Mutations in a nanobody designed against CheW

The target is the purine-binding chemotaxis protein CheW from Anaerolineales.

Target sequence: MEKQLVIFELAGEQFGIEIAVVESIVKLQEITKVPQMPDYMEGITNLRGTVLPVIDLEKRFGTPVHEHTRDTRIVVVNIGSLKMGMIVSAVSEVLTIDDSLIEPAPALVTTVNSRFITGIARVENRLIILLDLHLVLSQEEREKASAMASY

Starting nanobody, numbered sequentially along the chain: QVQLQESGGGLVQAGGSLRLSCAASGGISSISAMAWFRQAPGKAREFAAGIELKEDSTDYEDSVKGRFTISRDNAKNTMYLQMNSLKPEDTAVYYCAAARLNTDEFLDIEILGQYWGKGTQVTVSS

Predicted structure:
Amino acid sequence: MEKQLVIFELAGEQFGIEIAVVESIVKLQEITKVPQMPDYMEGITNLRGTVLPVIDLEKRFGTPVHEHTRDTRIVVVNIGSLKMGMIVSAVSEVLTIDDSLIEPAPALVTTVNSRFITGIARVENRLIILLDLHLVLSQEEREKASAMASY
Amino acid sequence: QVQLQESGGGLVQAGGSLRLSCAASGGISSISAMAWFRQAPGKAREFAAGIELKEDSTDYEDSVKGRFTISRDNAKNTMYLQMNSLKPEDTAVYYCAAARLNTDEFLDIEILGQYWGKGTQVTVSS
């Protein structure tokens, strides 16, 4: 069975999420901070009339935070009923892979905490780290993000 | 399974006009954005014009803005590029590209574009 993945970059590492959860990819735009939220919750943004919460994945993962560039993008995703943006360093491609290429993640394959990872795919000389967005944000955190967008 | 076929290229005098067509077939319901890219001899391929297919939002590279118009005919699954006031520097192979993901940055179609045509030559003589 084949999967289509949106491949994006953080800190020189490649990550993949299923295209089915991705609504759009947009350039970085102004984000309004919301007080008393965790640092990785950057705030809210208005995308064509829709207010949505935005998180910074480098901050969520606790990895070194890099300056935004012209390659920086917001990947807009749906997680259950939550629509949100994720700041990434770049988006590099849409890749089709067979499910058989997906392996369990070894404990020290990346600087990102393995609790966010569902597997890895090895494609030629590249290692792609597969994320499950339900693991990246807990249900409680998703509820906070949803409430933030209601302000 | 999506296939893109360009047509309408050719030789034209400076100041003239051409209309390029890109006919789409196959699983076309999955396409959210389309664009024209062009590549002159010895140069990198560059974005020329793009269209988002849900709301028909368009964008153009500055050098062609005002001279080129992108449009589409939903009934024929065909995108067009009307090129007016052509200049010798518009000489290039023009490629049609399509992406499944929606985007407001049409340059990203070069990276995210899953489907490409073979290109059509446009030559503008002085």

All structures and binding effects described here are computed predictions, not laboratory measurements.

The first mutant changes leucine 101 to isoleucine and aspartate 104 to asparagine in the nanobody's CDR3. Its predicted affinity is much higher than that of the starting design. Ile101 keeps the leucine's packing against target Ile19, Val22 and Ile25 and also reaches Ser24. Asn104 still rests on target Val26 but adds a hydrogen bond to the Lys27 backbone, plausibly because an amide can donate where a carboxylate cannot. Elsewhere, nanobody Asn102 gains backbone pairing with target Glu23, and nanobody Glu55 meets target Arg48. Either mutation could be responsible, and both are carried forward.

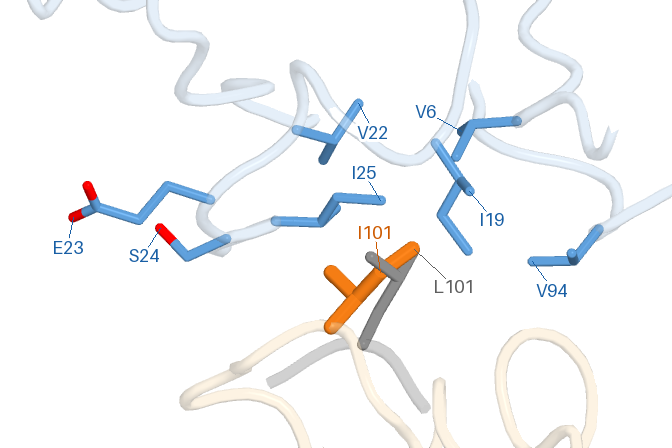
Leucine 101 to isoleucine near target Ile19, Val22, Ser24 and Ile25, with the old side chain gray, the new one orange and target residues blue. These views use one predicted model apiece and draw its polar contacts as dashes; some don't hold up in repeat predictions, and the text doesn't count them.

Changing asparagine 102 to arginine and asparagine 104 to lysine gives a much lower predicted affinity than the best design so far. The original residues hydrogen-bond to the backbone of target Glu23, Ile25 and Lys27, whereas the mutant cannot be placed reliably. Long, positive side chains may be unwelcome near target Lys27 and Arg48.

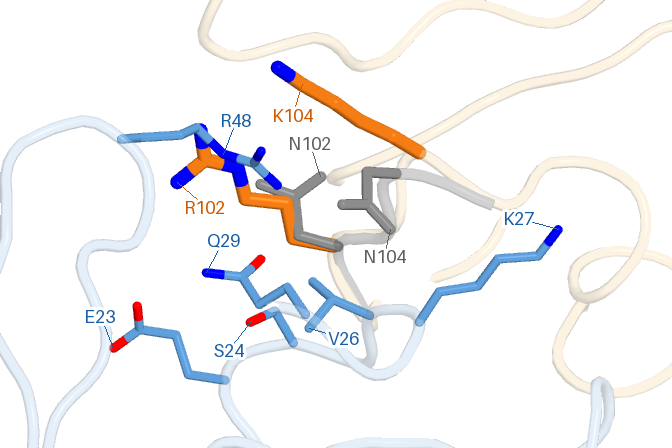
Asparagine 102 to arginine and asparagine 104 to lysine, with target Glu23, Ser24, Val26, Lys27 and Arg48.

With threonine 103 changed to alanine, the nanobody is expected to be a far weaker binder. Thr103 hydrogen-bonds to the backbone of target Ile25, and without it no convincing complex emerges. Alanine lacks both the hydroxyl and the branched shape, and this mutant alone cannot say which matters.

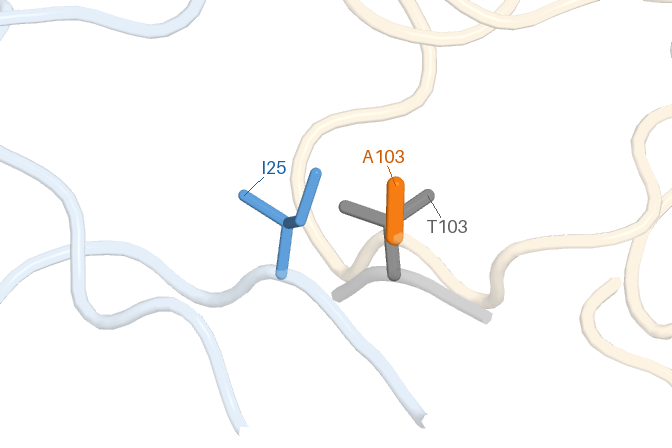
Threonine 103 to alanine beside target Ile25.

The mutation of leucine 112 to tryptophan, also in CDR3, lowers predicted affinity sharply. Leu112 packs against Ile25 on a target strand, while the mutant's position is uncertain. The rigid indole probably fits this hydrophobic spot less well than leucine.

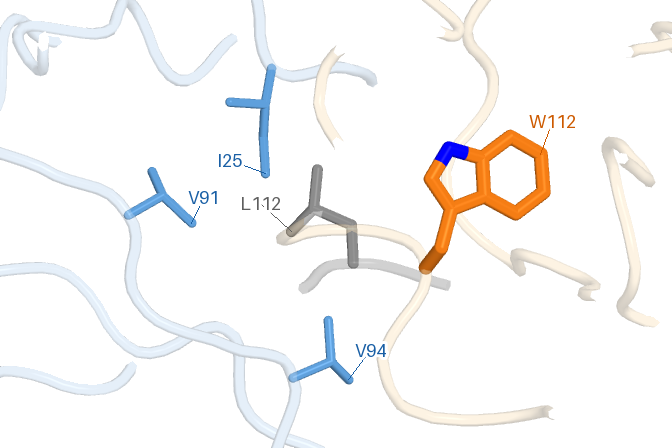
Leucine 112 to tryptophan, with target Ile25, Val91 and Val94.

A mutant combining threonine 103 to phenylalanine with aspartate 108 to tryptophan is expected to bind far more weakly. It has no dependable binding geometry. Aromatic rings replace both the hydroxyl that bonds to target Ile25 and the carboxylate that forms a salt bridge with target Arg73, so crowding or lost polar contacts could be at fault.

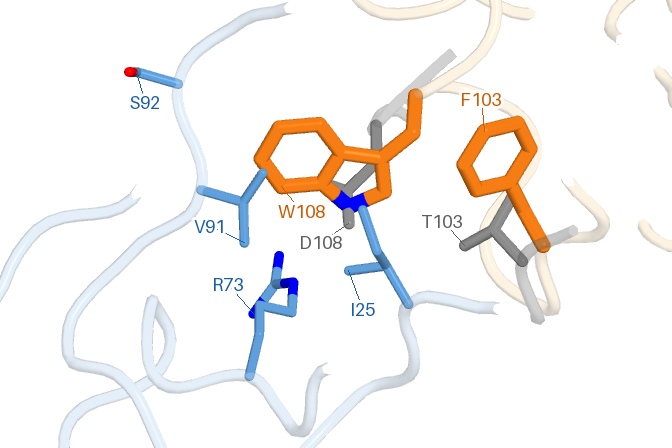
Threonine 103 to phenylalanine and aspartate 108 to tryptophan, with target Ile25, Arg73, Val91 and Ser92.

When isoleucine 101 and asparagine 104 both become tyrosine, predicted affinity is much lower. The modelled complex is too uncertain to assign new contacts. One or both rings may be too large for the sites that the smaller residues occupy, around target Ile19 and Val22 and beside target Val26.

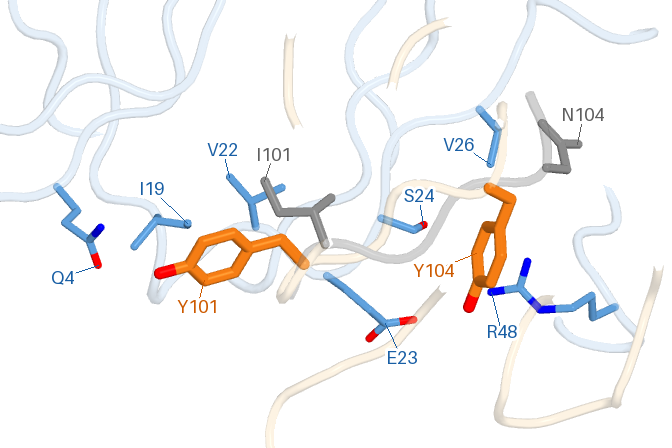
Isoleucine 101 to tyrosine and asparagine 104 to tyrosine, laid onto the earlier design's pose, with target Ile19, Val22, Ser24 and Val26.

Arginine 100 to lysine, together with leucine 112 to valine, yields what should be a much weaker binder in the predictions. Arg100 hydrogen-bonds to target Gln4, but lysine finds no lasting partner. The shorter Val112 leaves target Ile25 and touches Val94 instead. Both mutations preserve chemical class, which suggests that exact shape matters at one or both sites.

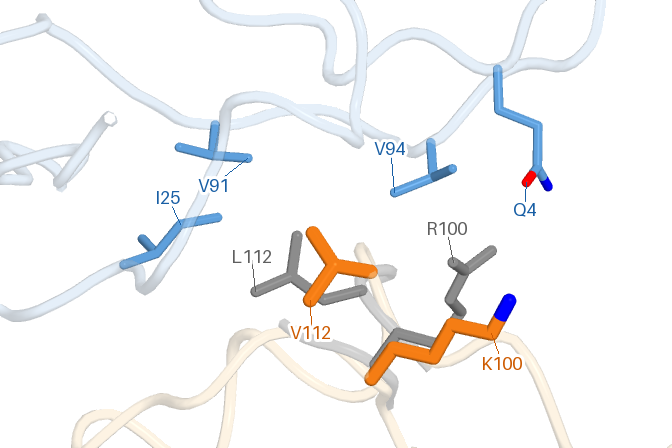
Leucine 112 to valine and arginine 100 to lysine, with target Gln4, Ile25, Val91 and Val94.

Changing glutamate 55 in CDR2 to glutamine and aspartate 108 to glutamine lowers predicted affinity. Gln55 only grazes target Arg48, and Gln108 trades the salt bridge with target Arg73 for faint contact with that residue and Val91. Nanobody Glu105 takes up a salt bridge to Arg73, but Asn104 loses its bond to target Lys27. Removing negative charge opposite the target's arginines is a plausible cause.

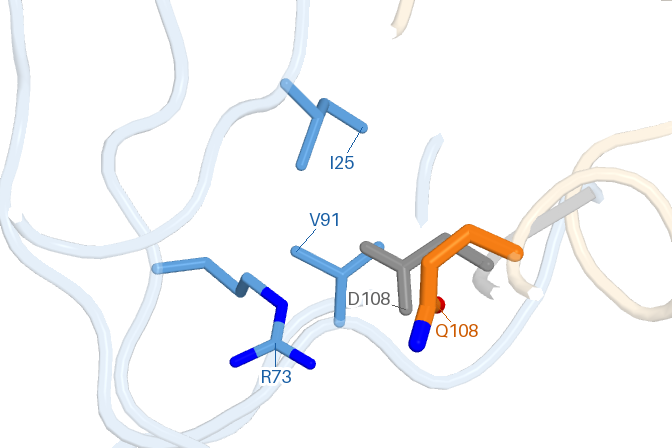
Aspartate 108 to glutamine, with target Ile25, Arg73 and Val91.

The asparagine 104 to isoleucine mutant is expected to be a much weaker binder. It does not settle convincingly on the target. Isoleucine could in principle pack on target Val26, but its side chain cannot hydrogen-bond to the Lys27 backbone, so the compact amide seems important.

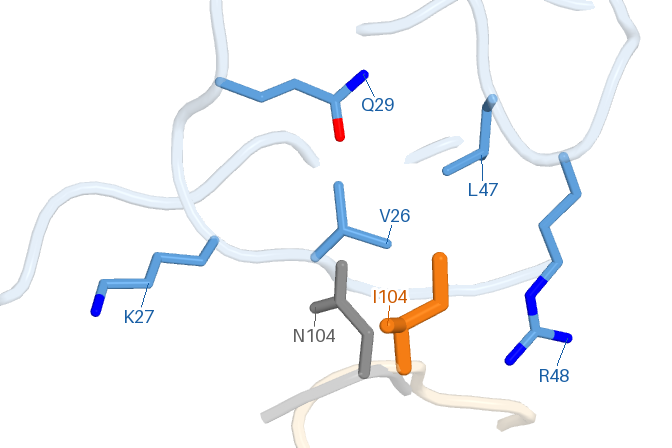
Asparagine 104 to isoleucine, with target Val26, Lys27, Gln29 and Arg48.

Predicted affinity is lower with glutamate 55 changed to lysine and isoleucine 111 to serine. Lys55 brings a like charge close to target Arg48, and Ser111 merely brushes the target strand from Val91 to Val94, where isoleucine packs on Ser92. Nanobody Glu52 gains a salt bridge to Arg48, while Asn102 loses its pairing with target Glu23. Repulsion may contribute, though the mutations are not separated.

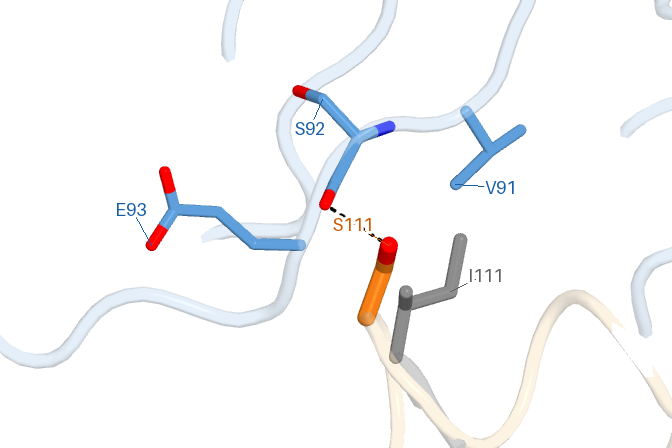
Isoleucine 111 to serine, with target Val91, Ser92 and Glu93.

Changing threonine 103 to valine gives a higher predicted affinity. The threonine's bond to target Ile25 disappears, the backbone of Val103 bonds to target Arg48, and nanobody Glu105 now packs on target Lys27. Since valine is favored and alanine is not, a small branched side chain appears to matter more than the hydroxyl. This mutant becomes the best design so far.

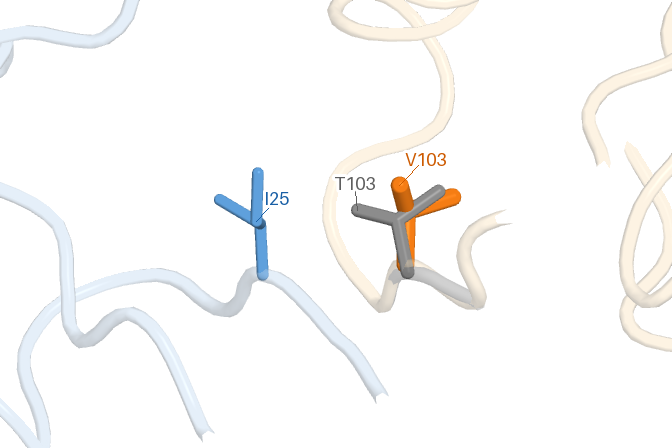
Threonine 103 to valine beside target Ile25.

With glutamate 105 changed to valine and isoleucine 111 to asparagine, the nanobody is expected to be a stronger binder. Val105 gives up a salt bridge with target Lys27 but packs against both Lys27 and Arg73, presumably along their nonpolar stems. Asn111 exchanges packing on target Ser92 for light contact from Ser92 to Val94. Nanobody Glu52 gains a salt bridge to target Arg48 and Leu112 adds contact with target Val91 and Glu93, although Val103 loses its bond to Arg48. Neither mutation can be credited alone, and both are kept.

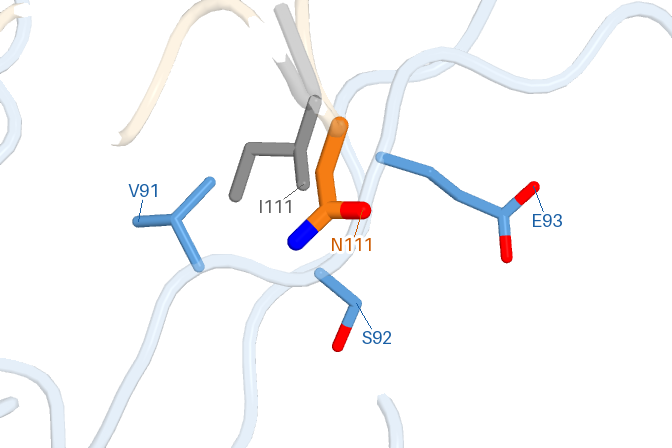
Isoleucine 111 to asparagine, with target Val91, Ser92 and Glu93.

Lysine 54 to isoleucine in CDR2, paired with aspartate 108 to glutamate, raises predicted affinity. Lys54 has no consistent contact, whereas Ile54 packs on target Arg48 and removes a positive charge from its neighborhood. Glu108 preserves the salt bridge to target Arg73 with a longer reach. Either could account for the gain, and the pair is carried forward.

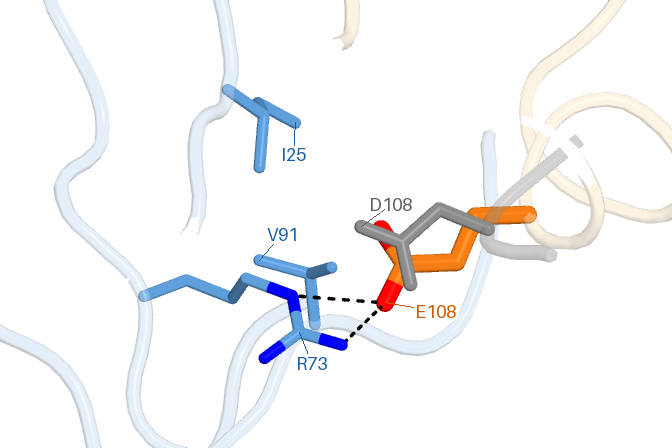
Aspartate 108 to glutamate, with target Ile25, Arg73 and Val91.

The mutant carrying glutamate 55 to arginine and leucine 112 to valine is expected to be a far weaker binder. Arg55 still packs on target Arg48, but now sets positive charge against positive charge. Val112 gives up target Ile25 and Glu93 for Val94, and nanobody Asn111 loses its packing on Glu93. Repulsion and poorer packing are both plausible causes.

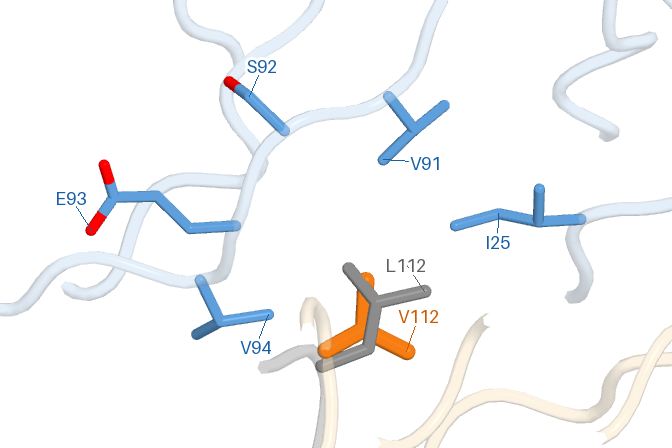
Leucine 112 to valine, with target Ile25, Val91, Glu93 and Val94.

Changing glutamate 52 in CDR2 to proline and leucine 112 to methionine leaves predicted affinity much lower. No trustworthy arrangement is found for the complex. Proline cannot keep the salt bridge to target Arg48 and may distort the loop, while unbranched methionine may fit target Ile25 and Glu93 less well than leucine.

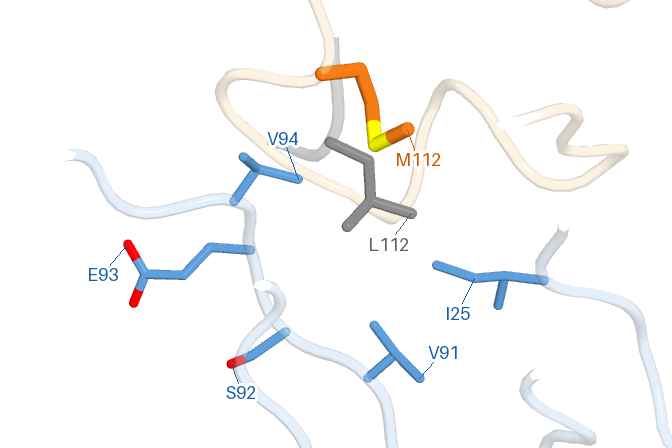
Leucine 112 to methionine, with target Ile25, Val91, Glu93 and Val94.

Predicted affinity falls steeply when asparagine 102 becomes alanine. Backbone pairing with target Glu23 and Ile25 survives, as does packing on Ser24, and nanobody Leu112 even gains contact with target Val94. The missing interaction is the hydrogen bond to target Arg48, which suggests that the amide side chain contributes substantially.

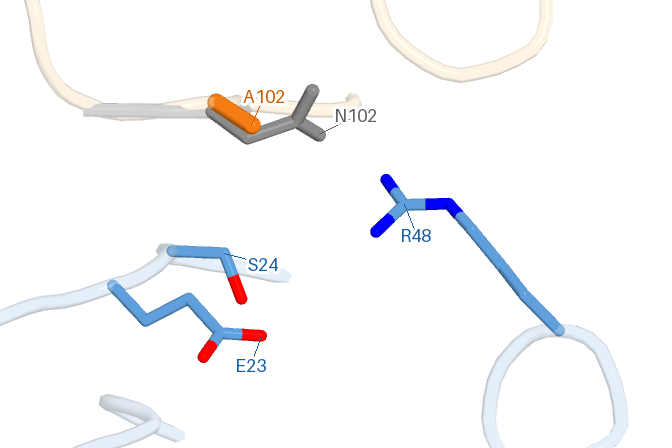
Asparagine 102 to alanine, with target Glu23, Ser24 and Arg48.

Glutamate 55 to glycine, combined with asparagine 102 to methionine, gives a design expected to bind more weakly. Gly55 loses contact with target Arg48. Met102 retains the backbone pairing but packs on Arg48 instead of hydrogen-bonding to it. That packing may partly replace the amide's contribution, since the decline is smaller than with alanine, but the accompanying glycine clouds the comparison.

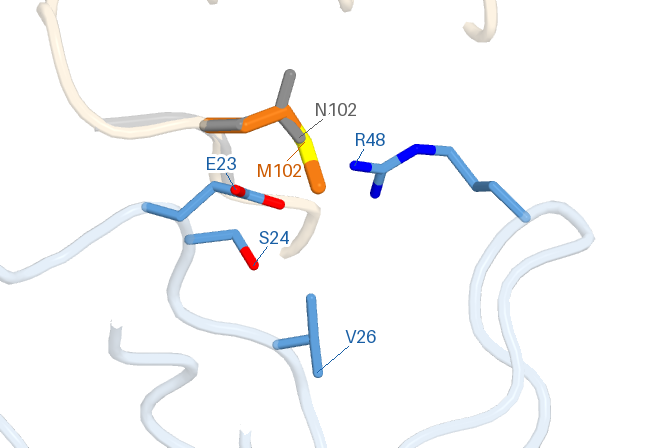
Asparagine 102 to methionine, with target Glu23, Ser24, Val26 and Arg48.

The best design overall carries Ile54, Ile101, Val103, Asn104, Val105, Glu108 and Asn111. Its predicted affinity is much higher than that of the starting nanobody, and its interface is modelled with confidence.

Final sequence: QVQLQESGGGLVQAGGSLRLSCAASGGISSISAMAWFRQAPGKAREFAAGIELIEDSTDYEDSVKGRFTISRDNAKNTMYLQMNSLKPEDTAVYYCAAARINVNVFLEIENLGQYWGKGTQVTVSS

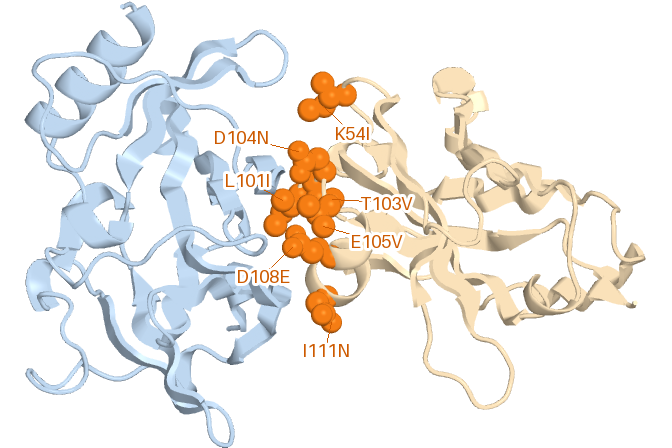
The final complex, with the target pale blue, the nanobody pale orange and side chains that differ from the start as orange spheres.

The predictions favor a CDR3 that runs along the target strand from Glu23 to Lys27. Nanobody Asn102 pairs with that backbone and bonds to target Arg48, Asn104 bonds to the Lys27 backbone, and a small branched residue, preferably valine, sits between them. Aliphatic Ile101 covers target Ile19, Val22 and Ile25, while Leu112 packs on Ile25 and Glu93. Nanobody Asn111, packed on target Glu93 and paired with the Val94 backbone, and Val105, against target Lys27 and Arg73, are supported only as a pair.

The target's arginines are best met by acidic and aliphatic partners in these models: nanobody Glu52, Ile54 and Glu55 at Arg48, and a carboxylate at position 108 for Arg73. The single mutations argue against alanine at nanobody positions 102 and 103, isoleucine at 104 and tryptophan at 112. The paired mutations add less direct warnings against aromatic rings elsewhere in CDR3, other replacements for Leu112, and positive charge near target Arg48.